The starting design is a 64-residue minibinder that lays two helices against a mostly helical face of its target, an MSMEG_4193 family phosphomutase from Actinomycetota. All structures and binding effects described here are computed, and none has been measured.

Target sequence: MTTVILIRHAHSIANEKGLLAGRSQGITLSKSGTRQAVELKKRLGNLKFGQIRISPLERCFATIEPWLIATAVSEDAVIVDQGFTEVDYGDWTGKKLMVLSLKKEWRIVQKTPSQMIFPNGEGLLEVQARAKKSLLESIKKAGNGLVLVVSHGDVIKSLIATALDLDLDKFQKIVIDPASISVLDYSKGNFRLLHLNDSTSNFEHLAKSKRSSKTQVGGGAGRK

Starting binder sequence: DKEFFKEFAKQFIESAERKAKYVEAEAELNGPEAGEKLLKKAIIYLPNKFGRIYQRYLEEKAKQ

Predicted complex (target, then binder):
């Protein structure tokens, strides 16, 4: 059984400005995002990961960097995984979310995301597929260990939808805030959702948890 | 090479600036003792990272 910790990068300067950052360069953490990253080191504590995978975007590295420093985890242990990169929003990249919300195509993203293909960008089904592939490879490499993934809101929503067999067209029911932790486990082809969109809990208990794949174990580090 | 050293210097400065912000945030959130603890670790972490980057550069240059 593998335990997966999913982290959305901390609040960025693009989040602060209401911009759809996409894959834009130079997007750093905001002041509040820096505070989130510093607090995250306690929430991860001394957990040891068999696999650490991050999006190539700097804000994802910056989100766990205080933890890497505090625990002396080498950057060589951190794998940049393109399958977890942000959605290529194409022509929408860098635009104000308020302006984009007025577009007719905005309804597609909200109601039928499986039909969304961003102009000159990616489709959301394509994003889900590449993220799922990288997640399953990460699980294979970690074996019975812990997997850490640092990625982006829509990517994480798509992975949670995959884990729950939730239609992608319903994935907007899932809320993933900056610096939030969501936890899955995986055994014998089956995912279970242990924690969703947690912003405050310490998760050190995940290293000590004894869960059966045959039963719905209700506890994570924050419940036990 | 000139391009390597420009990029090295840029990354070094950016990394130091991020660490300064982390230390400031740590001290603000958890007090000056916590800030100092993170500062001491950040001082050690920075040379180790950039020492490895430079070593990889030397290895690549040796292949040329």
């Amino acid at each position: 059984m593998t335990t997966v910790i999913l982290i959305r990068h901390a609040h960025s300067i693009a989040n602060e400005k209401g911009l759809l950052a996409g894959r834009s360069q130079g997007i750093t953490l905001s002041k509040s995002g820096t505070r989130q990253a510093v607090e995250l080191k306690k929430r991860l504590g001394n957990l040891k990961f068999g696999q650490i995978r991050i999006s190539p975007l700097e804000r994802c590295f910056a989100t766990i960097e205080p933890w890497l420093i505090a625990t002396a985890v080498s950057e060589d242990a951190v794998i940049v995984d393109q399958g977890f990169t942000e959605v290529d929003y194409g022509d929408w990249t860098g635009k104000k979310l308020m302006v984009l919300s007025l577009k007719k195509e905005w309804r597609i993203v909200q109601k039928t995301p499986s039909q969304m293909i961003f102009p000159n960008g990616e489709g959301l089904l394509e994003v889900q597929a590449r993220a799922k592939k990288s997640l399953l490879e990460s699980i294979k490499k970690a074996g019975n260990g812990l997997v850490l993934v640092v990625s982006h809101g829509d990517v994480i929503k798509s992975l949670i939808a995959t884990a729950l067999d939730l239609d992608l067209d319903k994935f907007q029911k899932i809320v993933i805030d900056p610096a939030s932790i969501s936890v899955l486990d995986y055994s014998k082809g089956n995912f279970r959702l242990l924690h969703l969109n947690d912003s405050t809990s310490n998760f050190e208990h995940l290293a000590k948890s004894k869960r059966s794949s045959k039963t719905q174990v209700g506890g994570g580090a924050g419940r036990k | 090479d000139k391009e390597f050293f420009k990029e090295f210097a840029k990354q070094f400065i950016e990394s130091a600036e991020r660490k300064a912000k982390y230390v400031e945030a740590e001290a603000e959130l958890n007090g000056p003792e916590a800030g100092e603890k993170l500062l001491k670790k950040a001082i050690i972490y920075l040379p180790n990272k950039f020492g490895r980057i430079y070593q990889r550069y030397l290895e690549e240059k040796a292949k040329q």

On the binder's first helix, Tyr22 nestles among target Thr34, Val38, Glu65, Pro66 and Ile69, while Leu29 rests on target Arg35, Val38 and Glu39. Salt bridges surround them, linking binder Arg18 and Lys19 to target Glu65, binder Glu26 to target Lys41, and binder Glu28 to target Arg35. On the second helix, Tyr45 lies against target Leu68, Ile69 and Glu75. Binder Lys49 pairs with that glutamate, and binder Arg52 and Arg56 pair with target Asp76.

The first mutant, R18V/K21E/L29K, is predicted to diminish binding sharply. Valine cannot form the salt bridges that Arg18 makes with target Glu58 and Glu65. Lys29 keeps contact with target Glu39 but leaves Arg35 and Val38, and the neighboring bridge from binder Glu28 also breaks. Position 21 only grazes the target, so the other two replacements are the likelier causes.

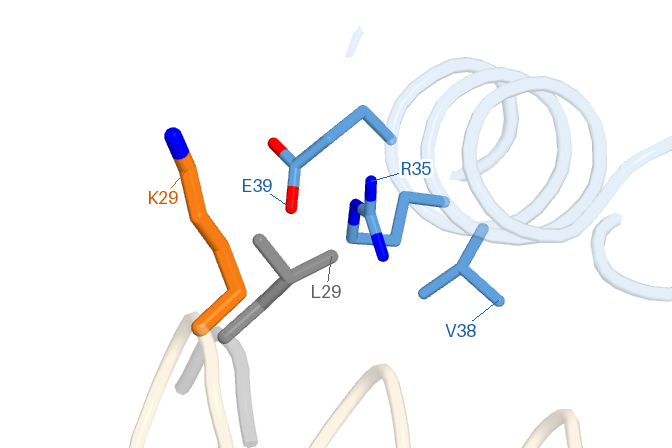
L29K is shown with the old side chain in gray, the new one in orange, and target Arg35, Val38 and Glu39 in blue. Each close-up shows one of several predicted models, with close polar atoms joined by dashes; the text goes by what most predictions agree on, which may be fewer bonds.

S15K/E26Y/E28W gives a large predicted loss. Bulky aromatics replace the two glutamates that pair with target Lys41 and Arg35, plausibly spoiling the charge match along that helix. The mutant cannot be placed reliably on the target, so its new contacts are unknown.

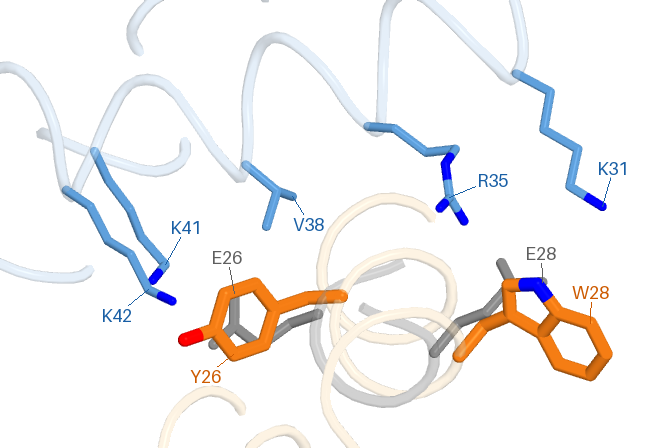
E26Y and E28W are laid onto the starting design's pose, near target Arg35, Val38 and Lys41.

Y22N/L29F is expected to hurt badly. Asn22 retains a hydrogen bond to target Glu65 and contact with Pro66, but gives up the tyrosine's reach to Thr34, Val38, Ile69 and the Ala62 backbone. Phe29 touches only target Arg35. Both positions cover less of the target, and either could account for the loss.

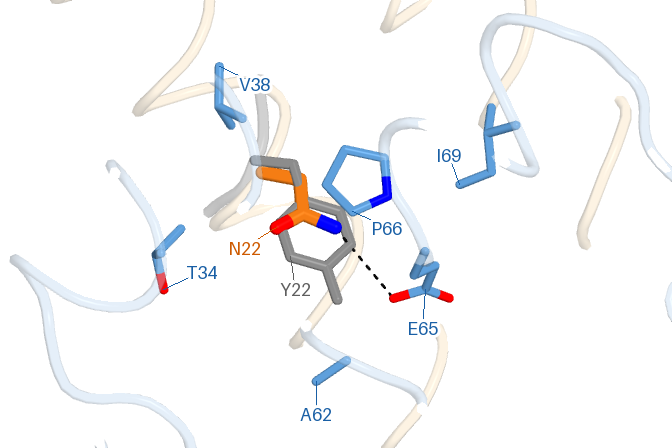
Y22N is shown among target Thr34, Val38, Ala62, Glu65, Pro66 and Ile69.

S15K/R18K/K19W is computed to be unfavorable. Lys18 bridges only to target Glu58, whereas arginine also reaches Glu65. Trp19 trades a salt bridge to Glu65 for a hydrogen bond and packing. Lys15 supplies a new bridge to that glutamate, apparently without making up the difference.

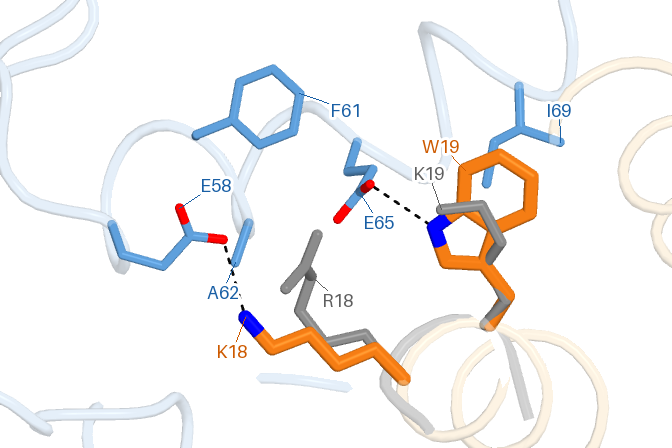
K19W and R18K appear beside target Glu58, Glu65 and Ile69.

Q11T/N30D leaves predicted binding about the same. Position 11 has no lasting contact with the target, and Asp30 turns a hydrogen bond with target Lys42 into a salt bridge. An exposed ion pair often gains little over a hydrogen bond, which may be the case here. The starting design remains the current lead.

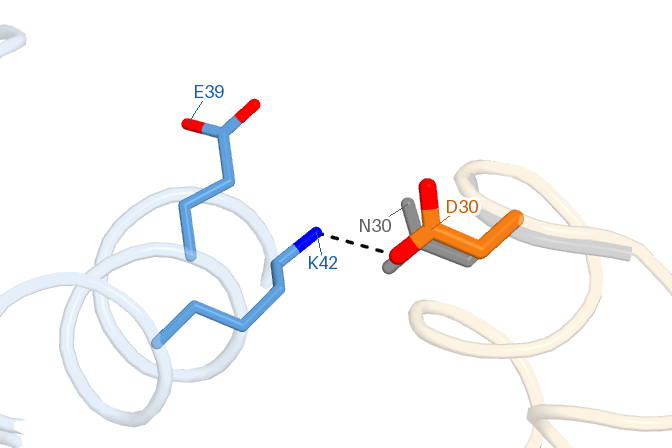
N30D is shown with target Glu39 and Lys42.

K19Y/Y45M is predicted to boost binding. Tyr19 gives up the lysine's salt bridge and lies against target Glu65 and Ile69. Met45 contacts target Ile69 and Ala72, losing the tyrosine's hydrogen bond to the Val73 backbone. Elsewhere, binder Leu38 reaches target Ala70 and binder Lys49 picks up target Glu65. Better nonpolar cover around Ile69 may explain the gain, though neither replacement is tested alone. This mutant becomes the current lead.

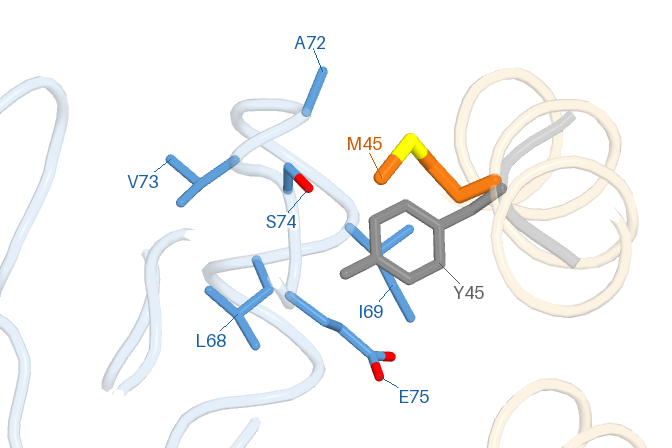
Y45M is shown alongside target Leu68, Ile69, Ala72, Val73 and Glu75.

On that background, E26L/A42G/R52Y brings a steep predicted loss, with no dependable pose. Leu26 cannot keep the salt bridge to target Lys41, and Gly42 may loosen the second helix. Arg52 only skims the target in the current lead, but its replacement could also contribute.

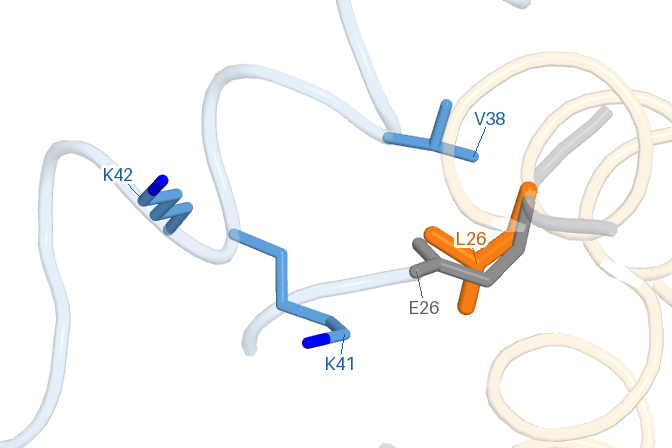
E26L appears next to target Val38, Lys41 and Lys42.

Q11E/Y19I is computed to be roughly neutral and is not kept. Position 11 still has no stable partner, while Ile19 merely brushes target Ile69 where tyrosine covers both Glu65 and Ile69. The thinner packing carries no evident cost, suggesting that position 19 does not require a ring.

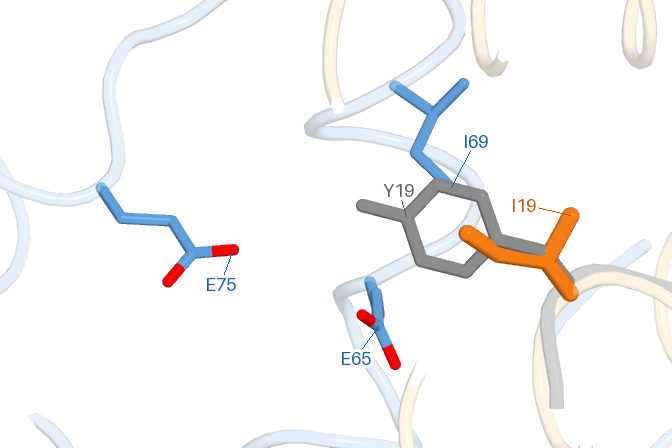
Y19I is shown with target Glu65, Ile69 and Glu75.

N30D/K49Y/Y57F is expected to hurt considerably. Tyr49 still leans on target Glu75 but loses the lysine's salt bridges to Glu65 and Glu75. Asp30 pairs with target Lys42, as it does in the earlier neutral mutant, and position 57 lies off the interface. The missing charge at 49 is therefore the main suspect.

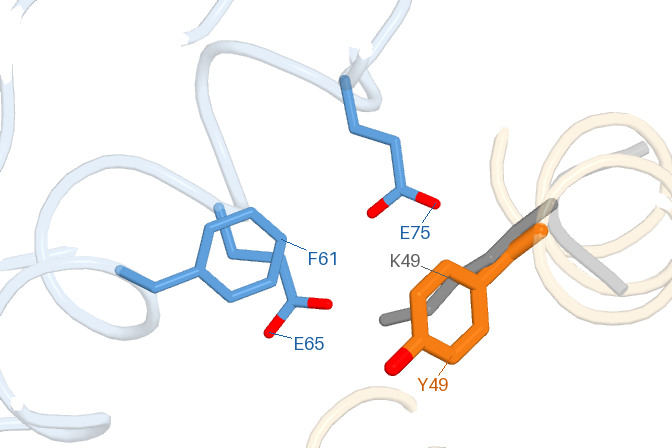
K49Y is drawn with target Phe61, Glu65 and Glu75.

With K21R/E28D, predicted binding hardly moves, and the current lead stays. Arg21 grazes target Thr34 just as lysine does, and the shorter Asp28 still pairs with target Arg35. The bridge from binder Lys49 to target Glu65 disappears, hinting that Glu75 is that lysine's more important partner.

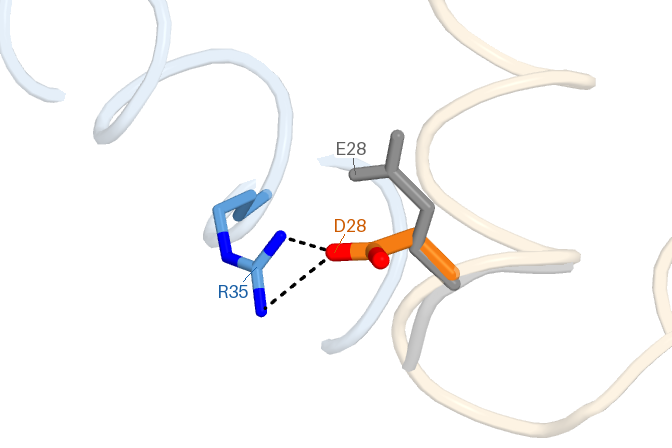
E28D is shown beside target Arg35.

Y22G/K49G is computed to be strongly unfavorable, and no trustworthy pose emerges. The replacements remove both the ring at the center of the interface and the charge facing target Glu75. They also put a glycine in each helix, which may weaken the fold.

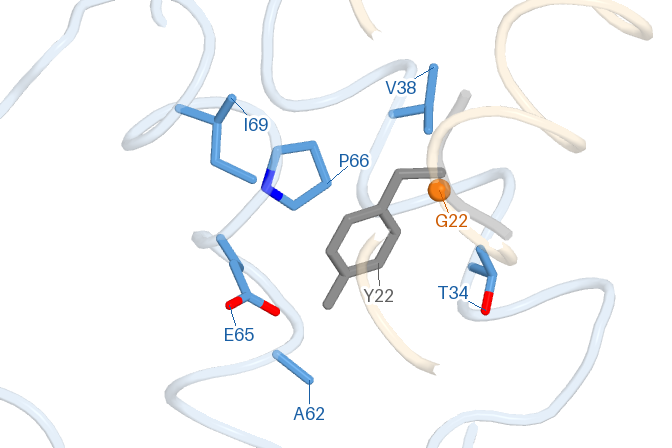
Y22G appears among target Thr34, Val38, Ala62, Glu65, Pro66 and Ile69.

For L29E/L38W, the predicted loss is large. Glu29 stays against target Arg35 but places a negative charge near target Glu39, where leucine offers neutral packing. Trp38 exchanges contact with target Ala70 for Lys41 and Pro66, and binder Tyr22 loses touch with target Ile69. Charge repulsion and crowding are both plausible causes.

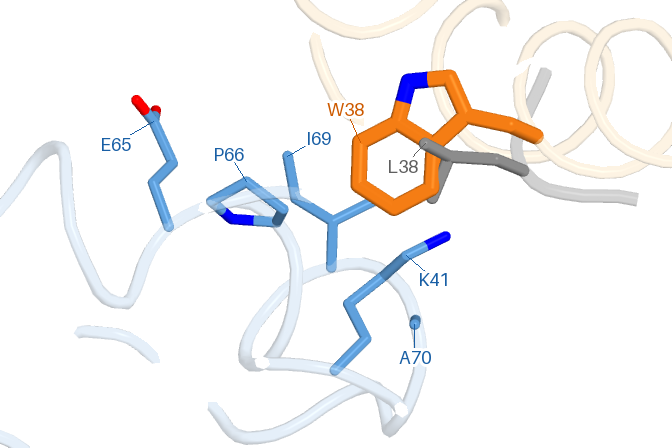
L38W is shown with target Lys41, Pro66, Ile69 and Ala70.

K21M/Y22W/K41Y is predicted to diminish binding greatly. Tryptophan is larger than Tyr22 and lacks its hydroxyl, so it may fit poorly beside target Glu65 and Pro66. Binder Lys41, which rests on target Ile69 and Ala70, is also replaced. With no reliable pose, the new contacts cannot settle the cause.

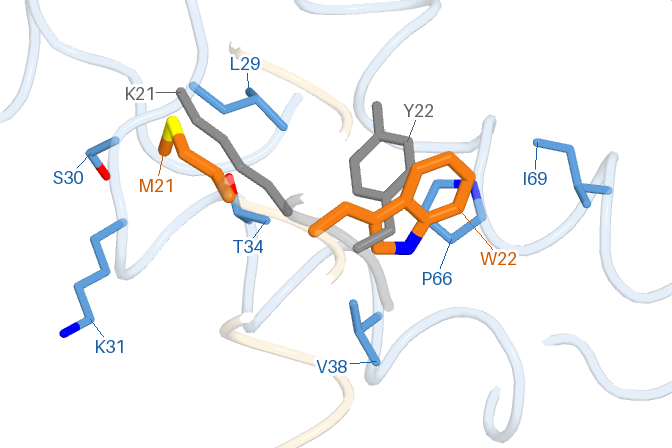
Y22W and K21M are drawn near target Lys31, Thr34, Val38, Pro66 and Ile69.

N30Q/K41G is expected to hurt. Gln30 loses the asparagine's hydrogen bonds to target Glu39 and Lys42, while Gly41 has no side chain to lay across target Ile69 and Ala70. Contact thins on both binder helices, which probably underlies the loss.

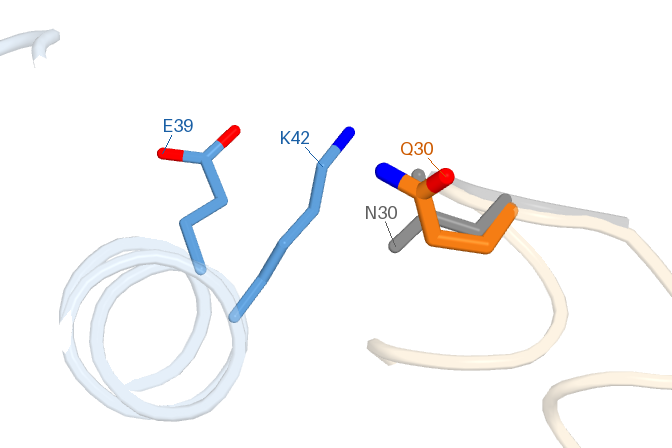
N30Q appears beside target Glu39 and Lys42.

Y22R/L29Q is computed to be highly unfavorable, and its placement is uncertain. Two packing residues become charged or polar. Arginine might seem a match for target Glu65, but much of the surface under Tyr22, including target Pro66 and Ile69, is nonpolar and probably suits the ring better.

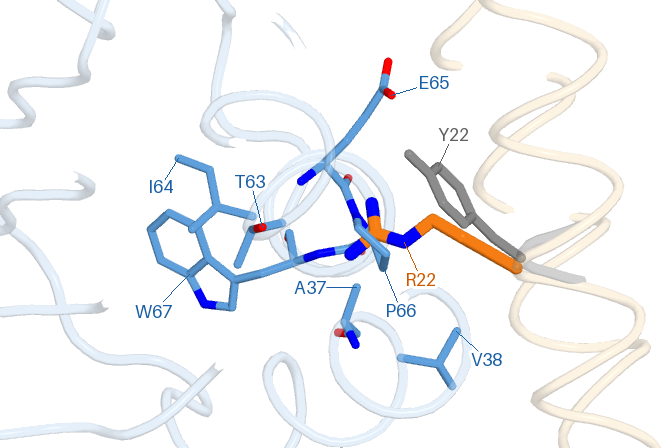
Y22R is laid onto the current lead's pose, near target Val38, Glu65 and Pro66.

Q11K/Y19I/N30D makes no appreciable difference to predicted binding and is set aside. Lys11 gains a salt bridge to target Glu58 and Asp30 pairs with target Lys42, while Ile19 again makes only glancing contact with target Ile69. These changes may offset each other, or each may matter little.

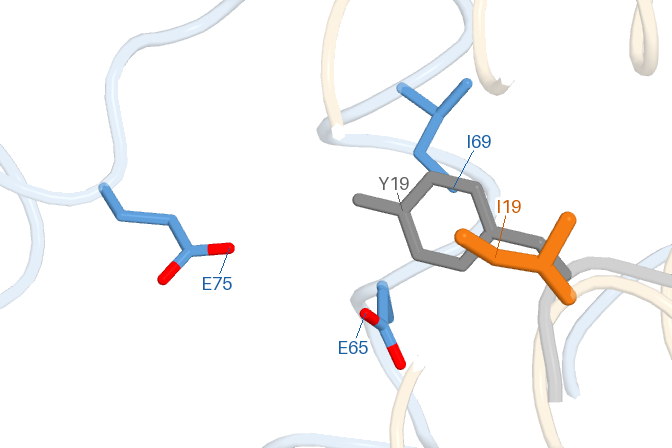
Y19I is drawn near target Glu65, Ile69 and Glu75.

E26Y/L29V produces a heavy predicted loss and no credible pose. Tyr26 removes the charge that pairs with target Lys41. Valine is shorter than leucine and less suited to a helix, so it may cover target Arg35 and Glu39 poorly.

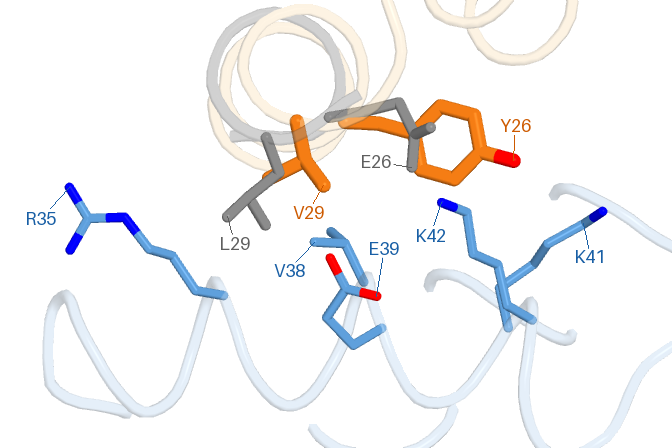
E26Y and L29V are shown with target Arg35, Val38, Glu39 and Lys41.

E36K/M45Y/P47F is expected to help, and it becomes the current lead. The restored Tyr45 keeps methionine's contacts with target Ile69 and Ala72, adds Leu68 and Val73, and forms hydrogen bonds to the Val73 and Glu75 backbones. Positions 36 and 47 make no lasting target contact, but removing a proline from the second helix may steady it. The gain cannot be assigned to any single replacement.

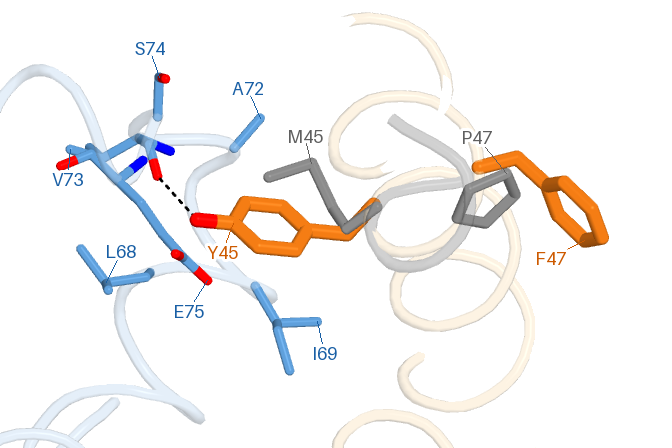
M45Y and P47F appear with target Leu68, Ile69, Ala72, Val73 and Glu75.

This last mutant is the best overall. It differs from the starting design by K19Y/E36K/P47F and is predicted to bind far better.

Final binder sequence: DKEFFKEFAKQFIESAERYAKYVEAEAELNGPEAGKKLLKKAIIYLFNKFGRIYQRYLEEKAKQ

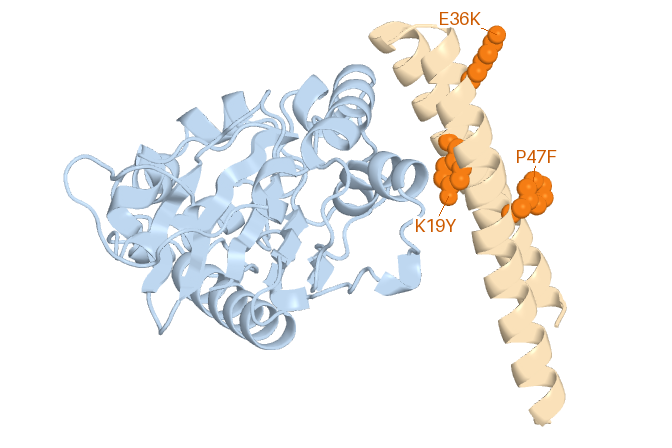
The whole final complex is shown with the target in pale blue, the binder in pale orange, and side chains that differ from the start as orange spheres.

Against this target, the predictions favor a binder that covers the surface around target Val38, Pro66 and Ile69 and matches the charges on either side. Binder Tyr22 appears to be the centerpiece and Leu29 its packing partner: every mutant that replaces either is computed to be much worse, although always with other replacements present. The best design also has Tyr19 over target Ile69 and Tyr45 against the adjoining loop, but isoleucine at 19 and methionine at 45 appear workable.

Around that core, the predictions favor binder Glu26 facing target Lys41, an acidic residue at 28 facing target Arg35, Arg18 facing target Glu65, and Lys49 facing target Glu75. Binder position 30 accepts asparagine or aspartate, and position 11 is permissive. They argue against uncharged replacements for those salt-bridging residues, an acid at 29 beside target Glu39, and possibly a bulky ring at binder position 38. Glycine at the interface positions of either helix is best avoided, and probably proline at 47 as well.